The starting design was an antibody Fv directed at the large ribosomal subunit protein mL67 (mhr1) of Schizosaccharomyces pombe.

Target sequence: MLEKNKYLYIFRHIQTNQVLLSQGNVLKKTALFQLPYPLQKPVAPNGMRPAKLRKDHWVPLLKVEFPNESMFQSVFMQLLNYRKYRSVQPLTSDLLKLPIPVRRRKIMRQEVPNTIADLADILNKEKFPENSVRLQLSDKSDSEYADWPPSVQIDSEEIKLSRGFREKTTVDEAR

Starting design: VH: QVTLKESGPTLVKPTQTLTLTCTFSGFSLSTYGVGVAWIRQPPGKALEWLAHIDWDDDKRYYPALKNRLTITKDTSKNQVVLTMTNMDPVDTATYYCARIRYYDASGYFDYWGQGTLVTVSS VL: EIVLTQSPDFQSVTPKEKVTITCRASQSIGSYIHWYQQKPDQYPKLLIKYASQSFSGVPSRFSGSGSGTDFTLTINSLEAEDAATYYCQQYDSLPLTFGQGTKVEIK

Predicted complex (target, then binder):
């Protein structure tokens, strides 16, 4: 494909609330490398080894349309850096006091709000023109996780789930 | 446009119960990842966290004062109330309410009220 | 309970000079420390979150660094309006605690 991508797609795991960032509306198996790598065997408390992609376990969380590919690439790389920064931080002492299964669930449930807050922080620091960034959510209440700059236009329509791993495309919606 | 404002008595006698109300606007306590905290500052001294209540009604108190403190919220009125029993002159301080914002399992106070001085004396 | 010890308690600094304030935690707290500015007779205002992340609207002359037990707030070139008391605060574990404060004034 010769067209330059200007769309960010974020997926959420239906059970764990873990998050994957994608340049396309279909997740590739290589996206699983974004998940924490286990420190020891068996699986570490907050980590999961990369596994086969279960397409029916990942649903759309949000989609962002940027003015151009350069802005998309900048924001995408910054989001990855925010996640990396968090992954190298030691856990809080209060988290470490929890039993491992409880701790793991609590850490994973923070991924959705943390990612949305990261996106908003990046967009608040960028100097994009007013209403130049279109945000569409699967659940509009998720926009409440953060304060959005004037550059962001939140779409009134929610993303419709079409099937498992794939978002509904313009062709699919025409049906 | 997040604002918070403290209200309540400015003079309390020893042994009485203090009730302070935080009225806020520009956010709701139904919003994930926020809460409202009470923090006090005795004249010329450091800040001391007392309690906070989160969007999911989770309540936390400074352990040494837990038996004297009660924090509640009224989401429909955008209010948080702190009750502190058995007031003593050492409790004389400016009392602030502040919004706590959570990120990555930790929290910080991004918006504060102007504070209200509470004096405890006979 | 985590004790935060700030140094120095007081600093008188020539305008345009660099100000360095340290905060030492009694145990490792990762990067879970936040910095506040309180000007005379005002409520505190957030400057730095998570050791090094500037809060929205904070001038670029303010920066933070450190991890573990030793943290630093730096004002690269002191301005007159920066005269204030500065506090660090941790939320690695409850109870939430603040440092005792560092007062900075213009020489």
């Amino acid at each position: 494909m010769l067209e330059k991508n200007k769309y960010l797609y974020i997926f959420r795991h239906i059970q764990t609330n873990q998050v994957l960032l994608s340049q396309g509306n279909v997740l590739k198996k290589t996206a699983l490398f974004q998940l924490p790598y286990p420190l020891q065997k068996p699986v570490a408390p907050n980590g999961m080894r990369p596994a086969k992609l279960r397409k029916d376990h990942w649903v759309p969380l949000l989609k962002v349309e940027f003015p151009n590919e350069s802005m998309f690439q900048s924001v995408f790389m910054q989001l990855l850096n925010y996640r990396k920064y968090r992954s190298v931080q030691p856990l809080t002492s209060d988290l470490l006091k929890l039993p491992i299964p409880v701790r793991r669930r609590k850490i994973m449930r923070q991924e959705v709000p943390n990612t949305i807050a990261d996106l908003a922080d990046i967009l608040n620091k960028e100097k994009f023109p007013e209403n130049s960034v279109r945000l569409q959510l699967s659940d509009k209440s998720d926009s409440e996780y953060a304060d959005w700059p004037p550059s962001v236009q939140i779409d009134s329509e929610e993303i419709k789930l079409s099937r498992g791993f794939r978002e509904k495309t313009t062709v699919d919606e025409a049906r | 446009q997040v604002t918070l404002k403290e209200s309540g008595p400015t003079l309390v006698k020893p042994t009485q119960t203090l009730t302070l109300t935080c009225t806020f606007s520009g956010f709701s306590l139904s919003t994930y990842g926020v809460g409202v905290a009470w923090i006090r500052q005795p004249p010329g001294k450091a800040l001391e966290w007392l309690a906070h209540i989160d969007w999911d009604d989770d309540k936390r108190y400074y352990p040494a004062l837990k038996n004297r403190l009660t924090i509640t919220k009224d989401t429909s009125k955008n209010q948080v109330v702190l009750t502190m029993t058995n007031m003593d002159p050492v409790d004389t301080a400016t009392y602030y309410c502040a919004r706590i914002r959570y990120y990555d399992a930790s929290g910080y106070f991004d918006y504060w009220g102007q504070g209200t001085l509470v004096t405890v004396s006979s | 309970e985590i004790v935060l010890t700030q140094s120095p308690d007081f600093q008188s600094v020539t305008p345009k000079e660099k100000v360095t304030i340290t905060c030492r935690a009694s145990q490792s707290i990762g990067s879970y420390i936040h910095w506040y500015q309180q000007k005379p007779d005002q409520y505190p205002k957030l400057l730095i979150k998570y050791a090094s992340q500037s809060f929205s609207g904070v001038p670029s002359r303010f920066s933070g660094s450190g991890s573990g037990t030793d943290f630093t707030l730096t004002i690269n070139s002191l301005e007159a309006e920066d005269a204030a008391t500065y506090y660090c605060q941790q939320y690695d574990s409850l109870p939430l605690t603040f440092g005792q404060g560092t007062k900075v004034e213009i020489k």

All structures and binding effects described here were computed, and none was observed in an experiment. Residues are numbered sequentially along each chain, without an antibody numbering scheme.

CDR-H3 lay against a helical surface of the target. Heavy-chain Y103 nestled among target R86, N114, A117 and D118, hydrogen-bonding to R86 and D118, while heavy-chain A105 rested on target L95. Heavy-chain T31, Y32, R99 and R101 met the acidic stretch from target E144 to D147. The light chain followed target Q89 to D94, where light-chain D92 made hydrogen bonds, largely to the backbone.

## Mutant 1: CDR-H1 and CDR-H3

Heavy-chain T31K/A105S left predicted binding about the same, and neither mutation was kept. Heavy-chain T31 had leaned on target E144, whereas the longer, positively charged lysine formed salt bridges with target D139 and D142. Heavy-chain S105 still touched target L95 but lacked the alanine's backbone hydrogen bond to target Q110. New charge pairs, here and elsewhere, may have offset the lost contacts.

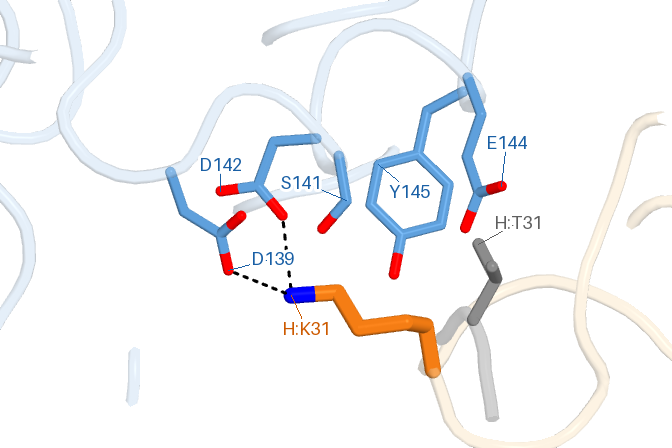
Heavy-chain T31K near target D139, D142 and E144, with the old binder laid onto the new pose, the old side chain in gray, the new one in orange and target residues in blue. Throughout, dashed lines are the polar contacts of just the one model drawn; the text counts only contacts that most of the models share.

## Mutant 2: CDR-H3

Heavy-chain Y103F/A105S was predicted to bind far more weakly and was discarded. The mutant could not be placed reliably on the target, so its contacts were unknown. Because A105S had been tolerated in mutant 1, Y103F was the likelier cause: phenylalanine lacks the hydroxyl through which tyrosine had bonded to target R86 and D118.

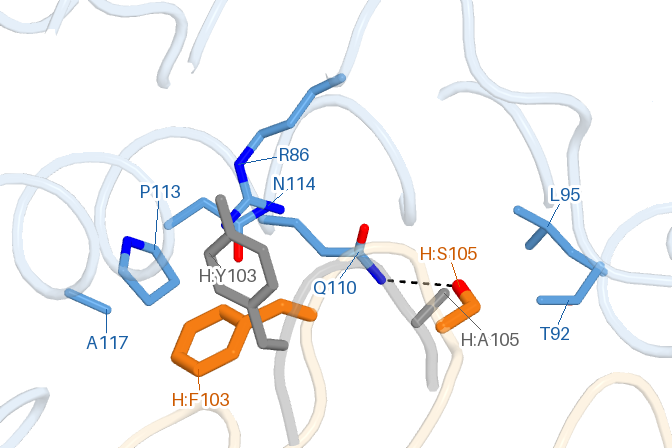
Heavy-chain Y103F/A105S with target R86, L95, Q110 and N114.

## Mutant 3: CDR-H1 and CDR-L2

Heavy-chain T31K with light-chain Q53K outperformed the starting design in silico by a wide margin and became the parent sequence. The pose shifted, and heavy-chain K31 left target E144 for a salt bridge with target D139 and backbone hydrogen bonds to target N17 and R109. Heavy-chain Q1 and V2 picked up E144, while CDR-H3 lost backbone bonds to target Q110 and N114. Light-chain residue 53 only grazed target Y85, before and after. The gain may have reflected the new pose as a whole and could not be assigned to either lysine.

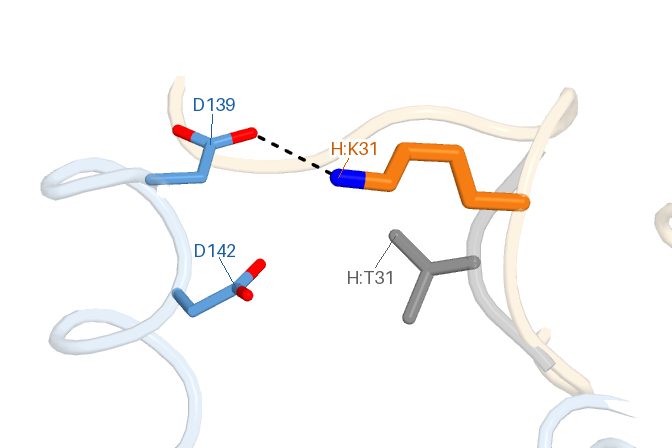
Heavy-chain T31K with target D139 and D142, the old binder laid onto the new pose.

## Mutant 4: CDR-H1 and CDR-H3

Heavy-chain Y32V/R99V/R101I/Y111R roughly matched the parent sequence in silico and was not retained. Heavy-chain Y32 had spread across target N17, V112, P113, D142 and Y145, but the small valine made only a backbone hydrogen bond to Y145. Heavy-chain V99 and I101 lost the arginines' contact with that same target tyrosine. As the pose moved, heavy-chain R111 turned a marginal contact with target D147 into a salt bridge, which may have partly compensated.

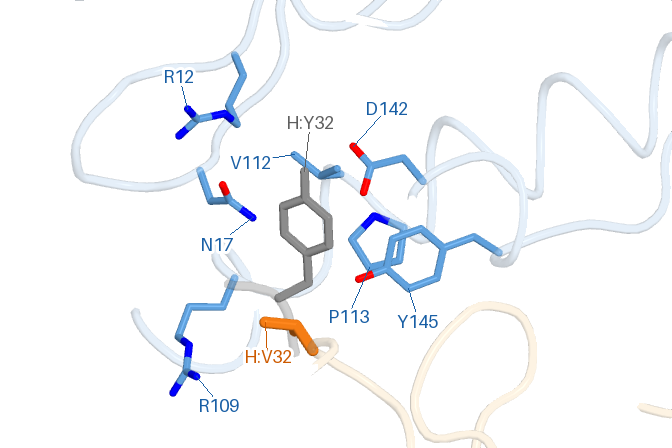
Heavy-chain Y32V with target N17, V112, P113, D142 and Y145.

## Mutant 5: CDR-H1, CDR-H3, CDR-L2 and CDR-L3

With heavy-chain K31T/A105S and light-chain K53Q/L96Y, predicted binding was slightly stronger. This became the parent sequence, differing from the start only by heavy-chain A105S and light-chain L96Y.

The pose shifted again. Heavy-chain S105 bonded to target Q110 through both its backbone and its hydroxyl, a group that alanine lacks. Light-chain Y96 reached a hydrogen bond with target D94, where leucine had made no lasting contact. Heavy-chain T31 returned to target E144, and heavy-chain R99 and R101 paired with target D147. The share of each mutation was unresolved.

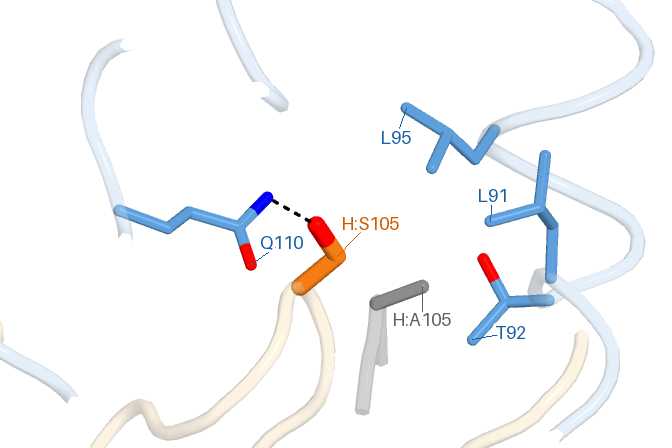
Heavy-chain A105S with target L91, T92, L95 and Q110.

## Mutant 6: CDR-H3 and CDR-L3

Heavy-chain I100V with light-chain Y96L was expected neither to help nor to hurt, so the parent sequence stood. Heavy-chain residue 100 had no stable contact with the target in either form. Restoring the light-chain leucine removed the hydrogen bond to target D94, which suggested that this bond contributed little.

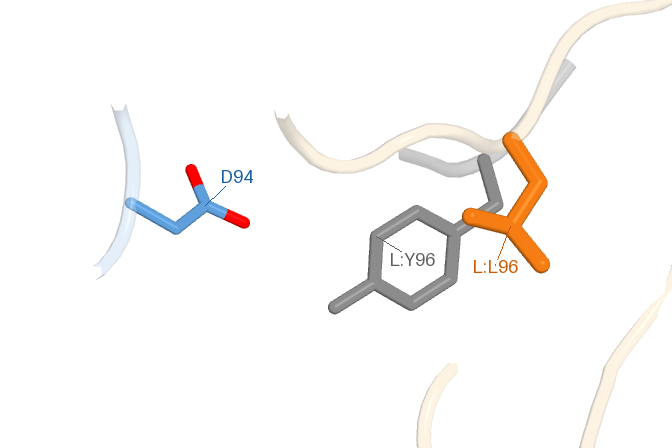
Light-chain Y96L with target D94.

## Mutant 7: CDR-H1, CDR-L2 and CDR-L3

Heavy-chain T31K with light-chain Q53K/Y96L underperformed in silico and was dropped. Heavy-chain K31 traded target E144 for salt bridges with target D139 and D142, and neither mutated light-chain residue held the target. In the altered pose, heavy-chain R99 and R101 lost their salt bridges to target D147, and heavy-chain D104 its backbone bond to target N114. The heavy-chain lysine had now accompanied neutral, favorable and unfavorable outcomes, so its value appeared to depend on the surrounding sequence and pose.

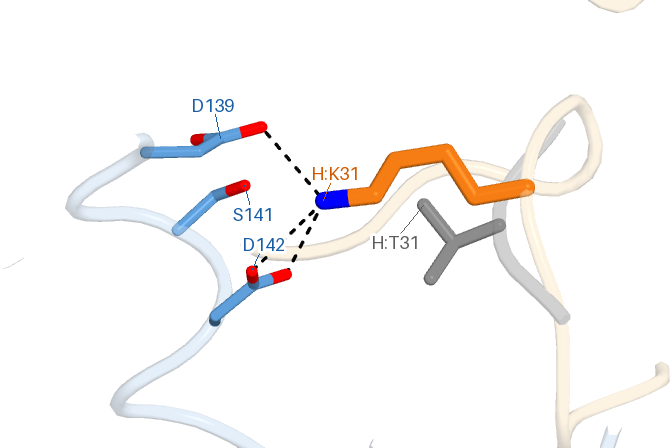
Heavy-chain T31K with target D139, S141 and D142, the old binder laid onto the new pose.

## Mutant 8: CDR-L1 and CDR-L3

Light-chain Q27N/D92N made no appreciable difference to predicted binding and was not kept. The shorter light-chain N27 gave up only a faint contact with target S93. Light-chain N92 preserved the aspartate's hydrogen bonds to target S93 and D94. These relied heavily on backbone atoms, which may explain why a neutral side chain of similar shape served equally well.

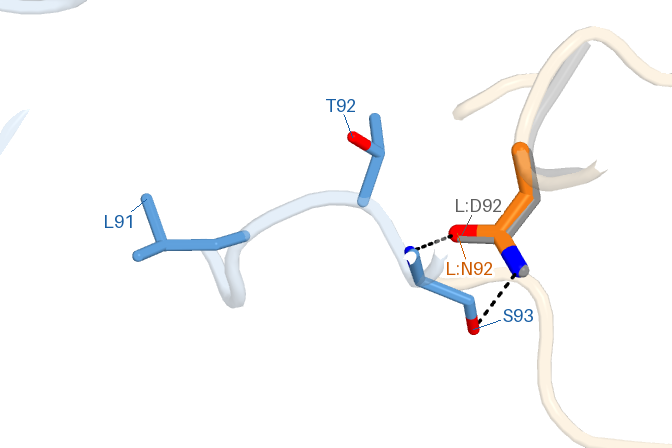
Light-chain D92N with target L91, T92 and S93.

## Mutant 9: CDR-H1 and CDR-L3

Heavy-chain Y32F with light-chain Y96L was predicted to bind more tightly and became the parent sequence. Heavy-chain F32 kept the tyrosine's contacts with target P113 and Y145 and also lay against target R109. Elsewhere, heavy-chain R101 exchanged its salt bridge with target D147 for a bond to the backbone of target E144, and light-chain S31 gained bonds to target Y85 and Q89.

Y96L again removed the bond to target D94. Since it had been part of a neutral pair in mutant 6, Y32F was the more probable source of the gain. A ring without a hydroxyl may have fitted better among the target's proline, tyrosine and arginine.

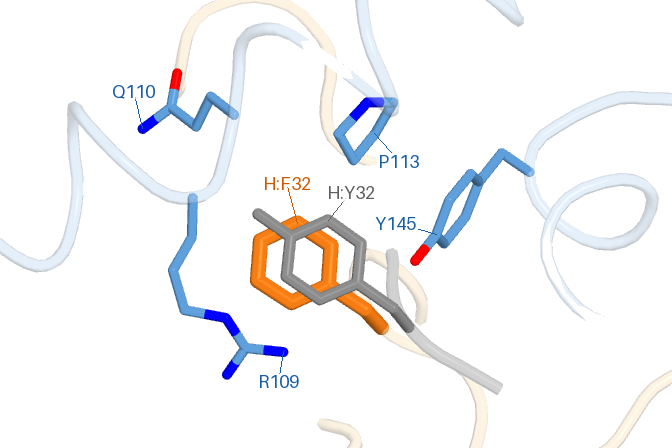
Heavy-chain Y32F with target R109, Q110, P113 and Y145.

## Mutant 10: CDR-H1 and CDR-H3

Heavy-chain F32Y/Y102F was predicted to impair binding, and the parent sequence was retained. The restored heavy-chain Y32 lost contact with target R109, while heavy-chain residue 102 had no persistent target contact as either aromatic. Light-chain Y32 and Y50 also lost their packing against target P90 and Y85, respectively. The reversion alone might have accounted for the decline.

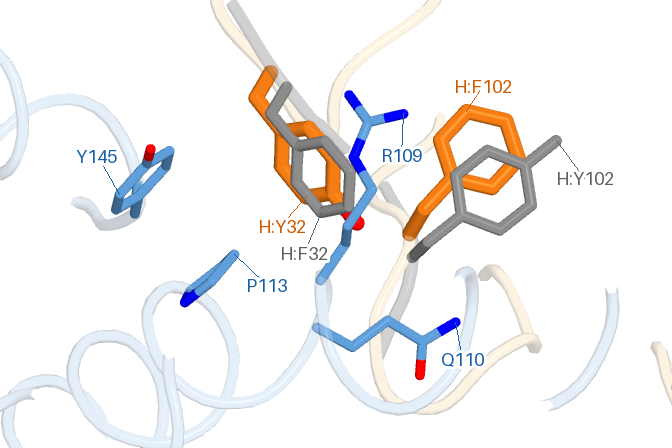
Heavy-chain F32Y/Y102F with target R109, Q110, P113 and Y145.

## Mutant 11: CDR-H1 and CDR-H3

For heavy-chain F32Y/S106G, predicted binding was far weaker, and the pair was rejected. Heavy-chain Y32 kept target P113 but lost R109 and Y145. Heavy-chain S106 had made no stable target contact, and the glycine merely brushed target T92, yet neighboring heavy-chain S105 lost its backbone bond to target Q110. The flexibility of glycine may have loosened the loop, although its effect was not isolated.

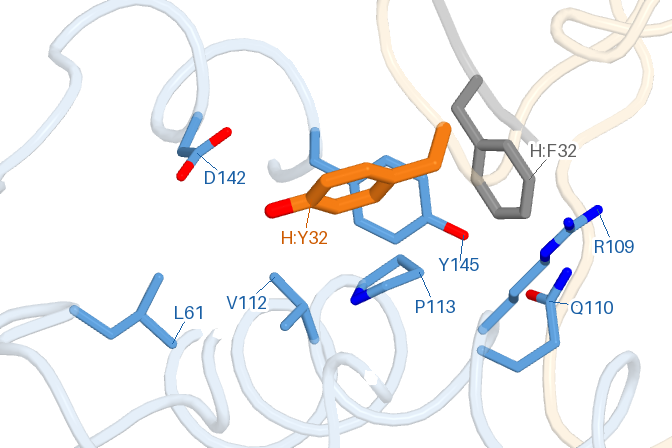
Heavy-chain F32Y with target R109, V112, P113 and Y145.

## Mutant 12: CDR-H1 and CDR-H3

Heavy-chain F32Y/D104E was expected to hurt binding and was not carried forward. The longer heavy-chain E104 kept the aspartate's contacts and added a salt bridge with target R86 and a side-chain hydrogen bond to target N114. Heavy-chain Y32 touched the same target residues as phenylalanine, including R109, while light-chain S31 lost its backbone bond to target Q89. These contacts did not readily explain the decline.

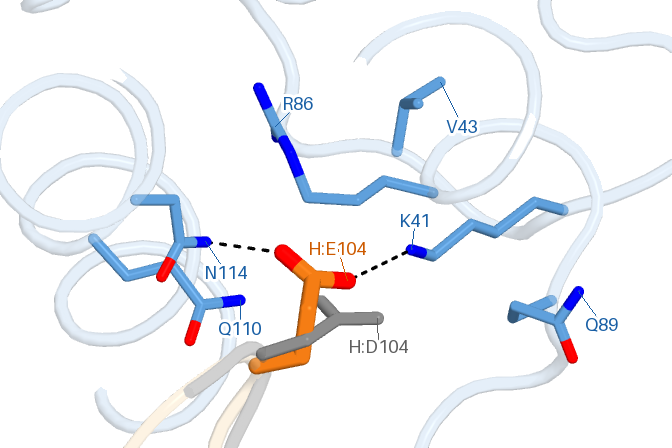
Heavy-chain D104E with target R86, Q89, Q110 and N114.

## Mutant 13: CDR-H1 and CDR-H3

Heavy-chain F32Y/Y103W underperformed the parent sequence severely in silico and was set aside. Heavy-chain W103 still bonded to target D118, but lay against target Y85 and R86, losing the hydrogen bond to R86 and the close fit with N114, A117 and D118. Heavy-chain Y32 no longer touched target R109. Together with mutant 2, this suggested that the site around heavy-chain 103 needed both the size and the hydroxyl of tyrosine.

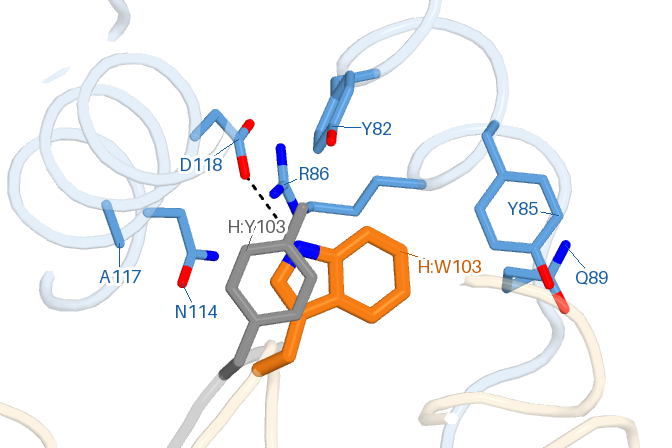
Heavy-chain Y103W with target Y85, R86, N114, A117 and D118.

## Mutant 14: CDR-H1 and CDR-H2

Heavy-chain F32Y/D54Y was predicted to bind more weakly, leaving the parent sequence in place. Neither aspartate nor tyrosine at heavy-chain 54 engaged the target consistently. Heavy-chain Y32 lost target R109, and heavy-chain R101 swapped its bond to the backbone of target E144 for a salt bridge with target D147. Both changes reversed those of mutant 9, so the cost may have come from F32Y.

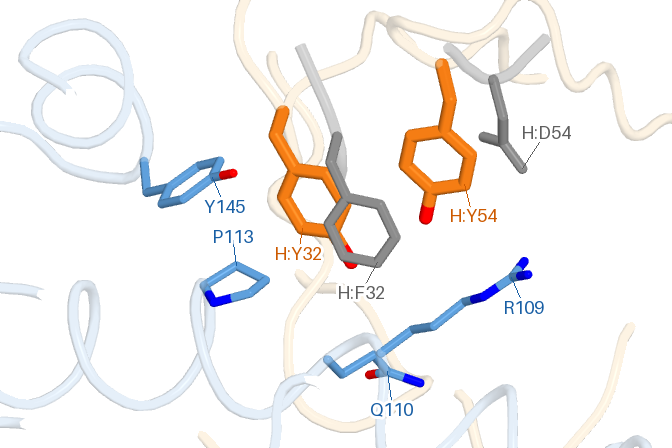
Heavy-chain F32Y/D54Y with target R109, Q110, P113 and Y145.

## The final design and the target's preferences

The best design was mutant 9, which differed from the start only by heavy-chain Y32F/A105S. It was predicted to bind far more tightly than the starting design, with a confidently modelled interface.

Final design: VH: QVTLKESGPTLVKPTQTLTLTCTFSGFSLSTFGVGVAWIRQPPGKALEWLAHIDWDDDKRYYPALKNRLTITKDTSKNQVVLTMTNMDPVDTATYYCARIRYYDSSGYFDYWGQGTLVTVSS VL: EIVLTQSPDFQSVTPKEKVTITCRASQSIGSYIHWYQQKPDQYPKLLIKYASQSFSGVPSRFSGSGSGTDFTLTINSLEAEDAATYYCQQYDSLPLTFGQGTKVEIK

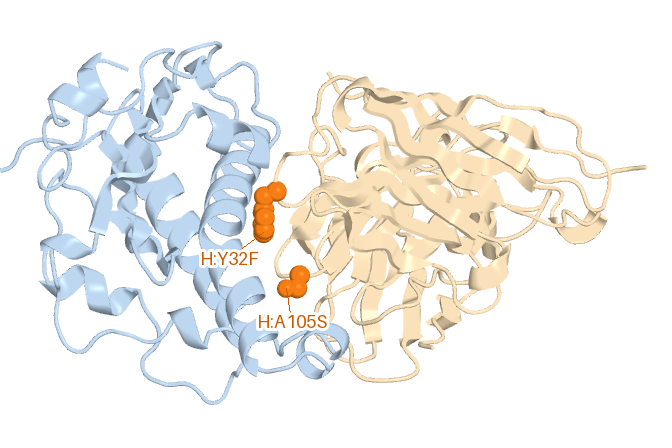
The whole final complex, with the target in pale blue, the binder in pale orange and the side chains of heavy-chain F32 and S105 as orange spheres.

The predictions favored an interface built around heavy-chain Y103, bridging target R86 and D118. They also favored a small hydroxyl-bearing side chain at heavy-chain 105, beside target L95 and Q110, and a nonpolar aromatic ring at heavy-chain 32, against target R109, P113 and Y145. Polar heavy-chain T31, R101 and Y111 held the target's E144 to D147 stretch. Light-chain S31, Y32 and Y50 covered the region from target Y85 to T92, and either aspartate or asparagine at light-chain 92 secured target S93 and D94.

Because mutations were always combined, each preference remained an inference. On that basis, the predictions argued against phenylalanine or tryptophan at heavy-chain 103, against glycine at heavy-chain 106, and against counting on added salt bridges, such as those of heavy-chain K31 or E104, to strengthen binding.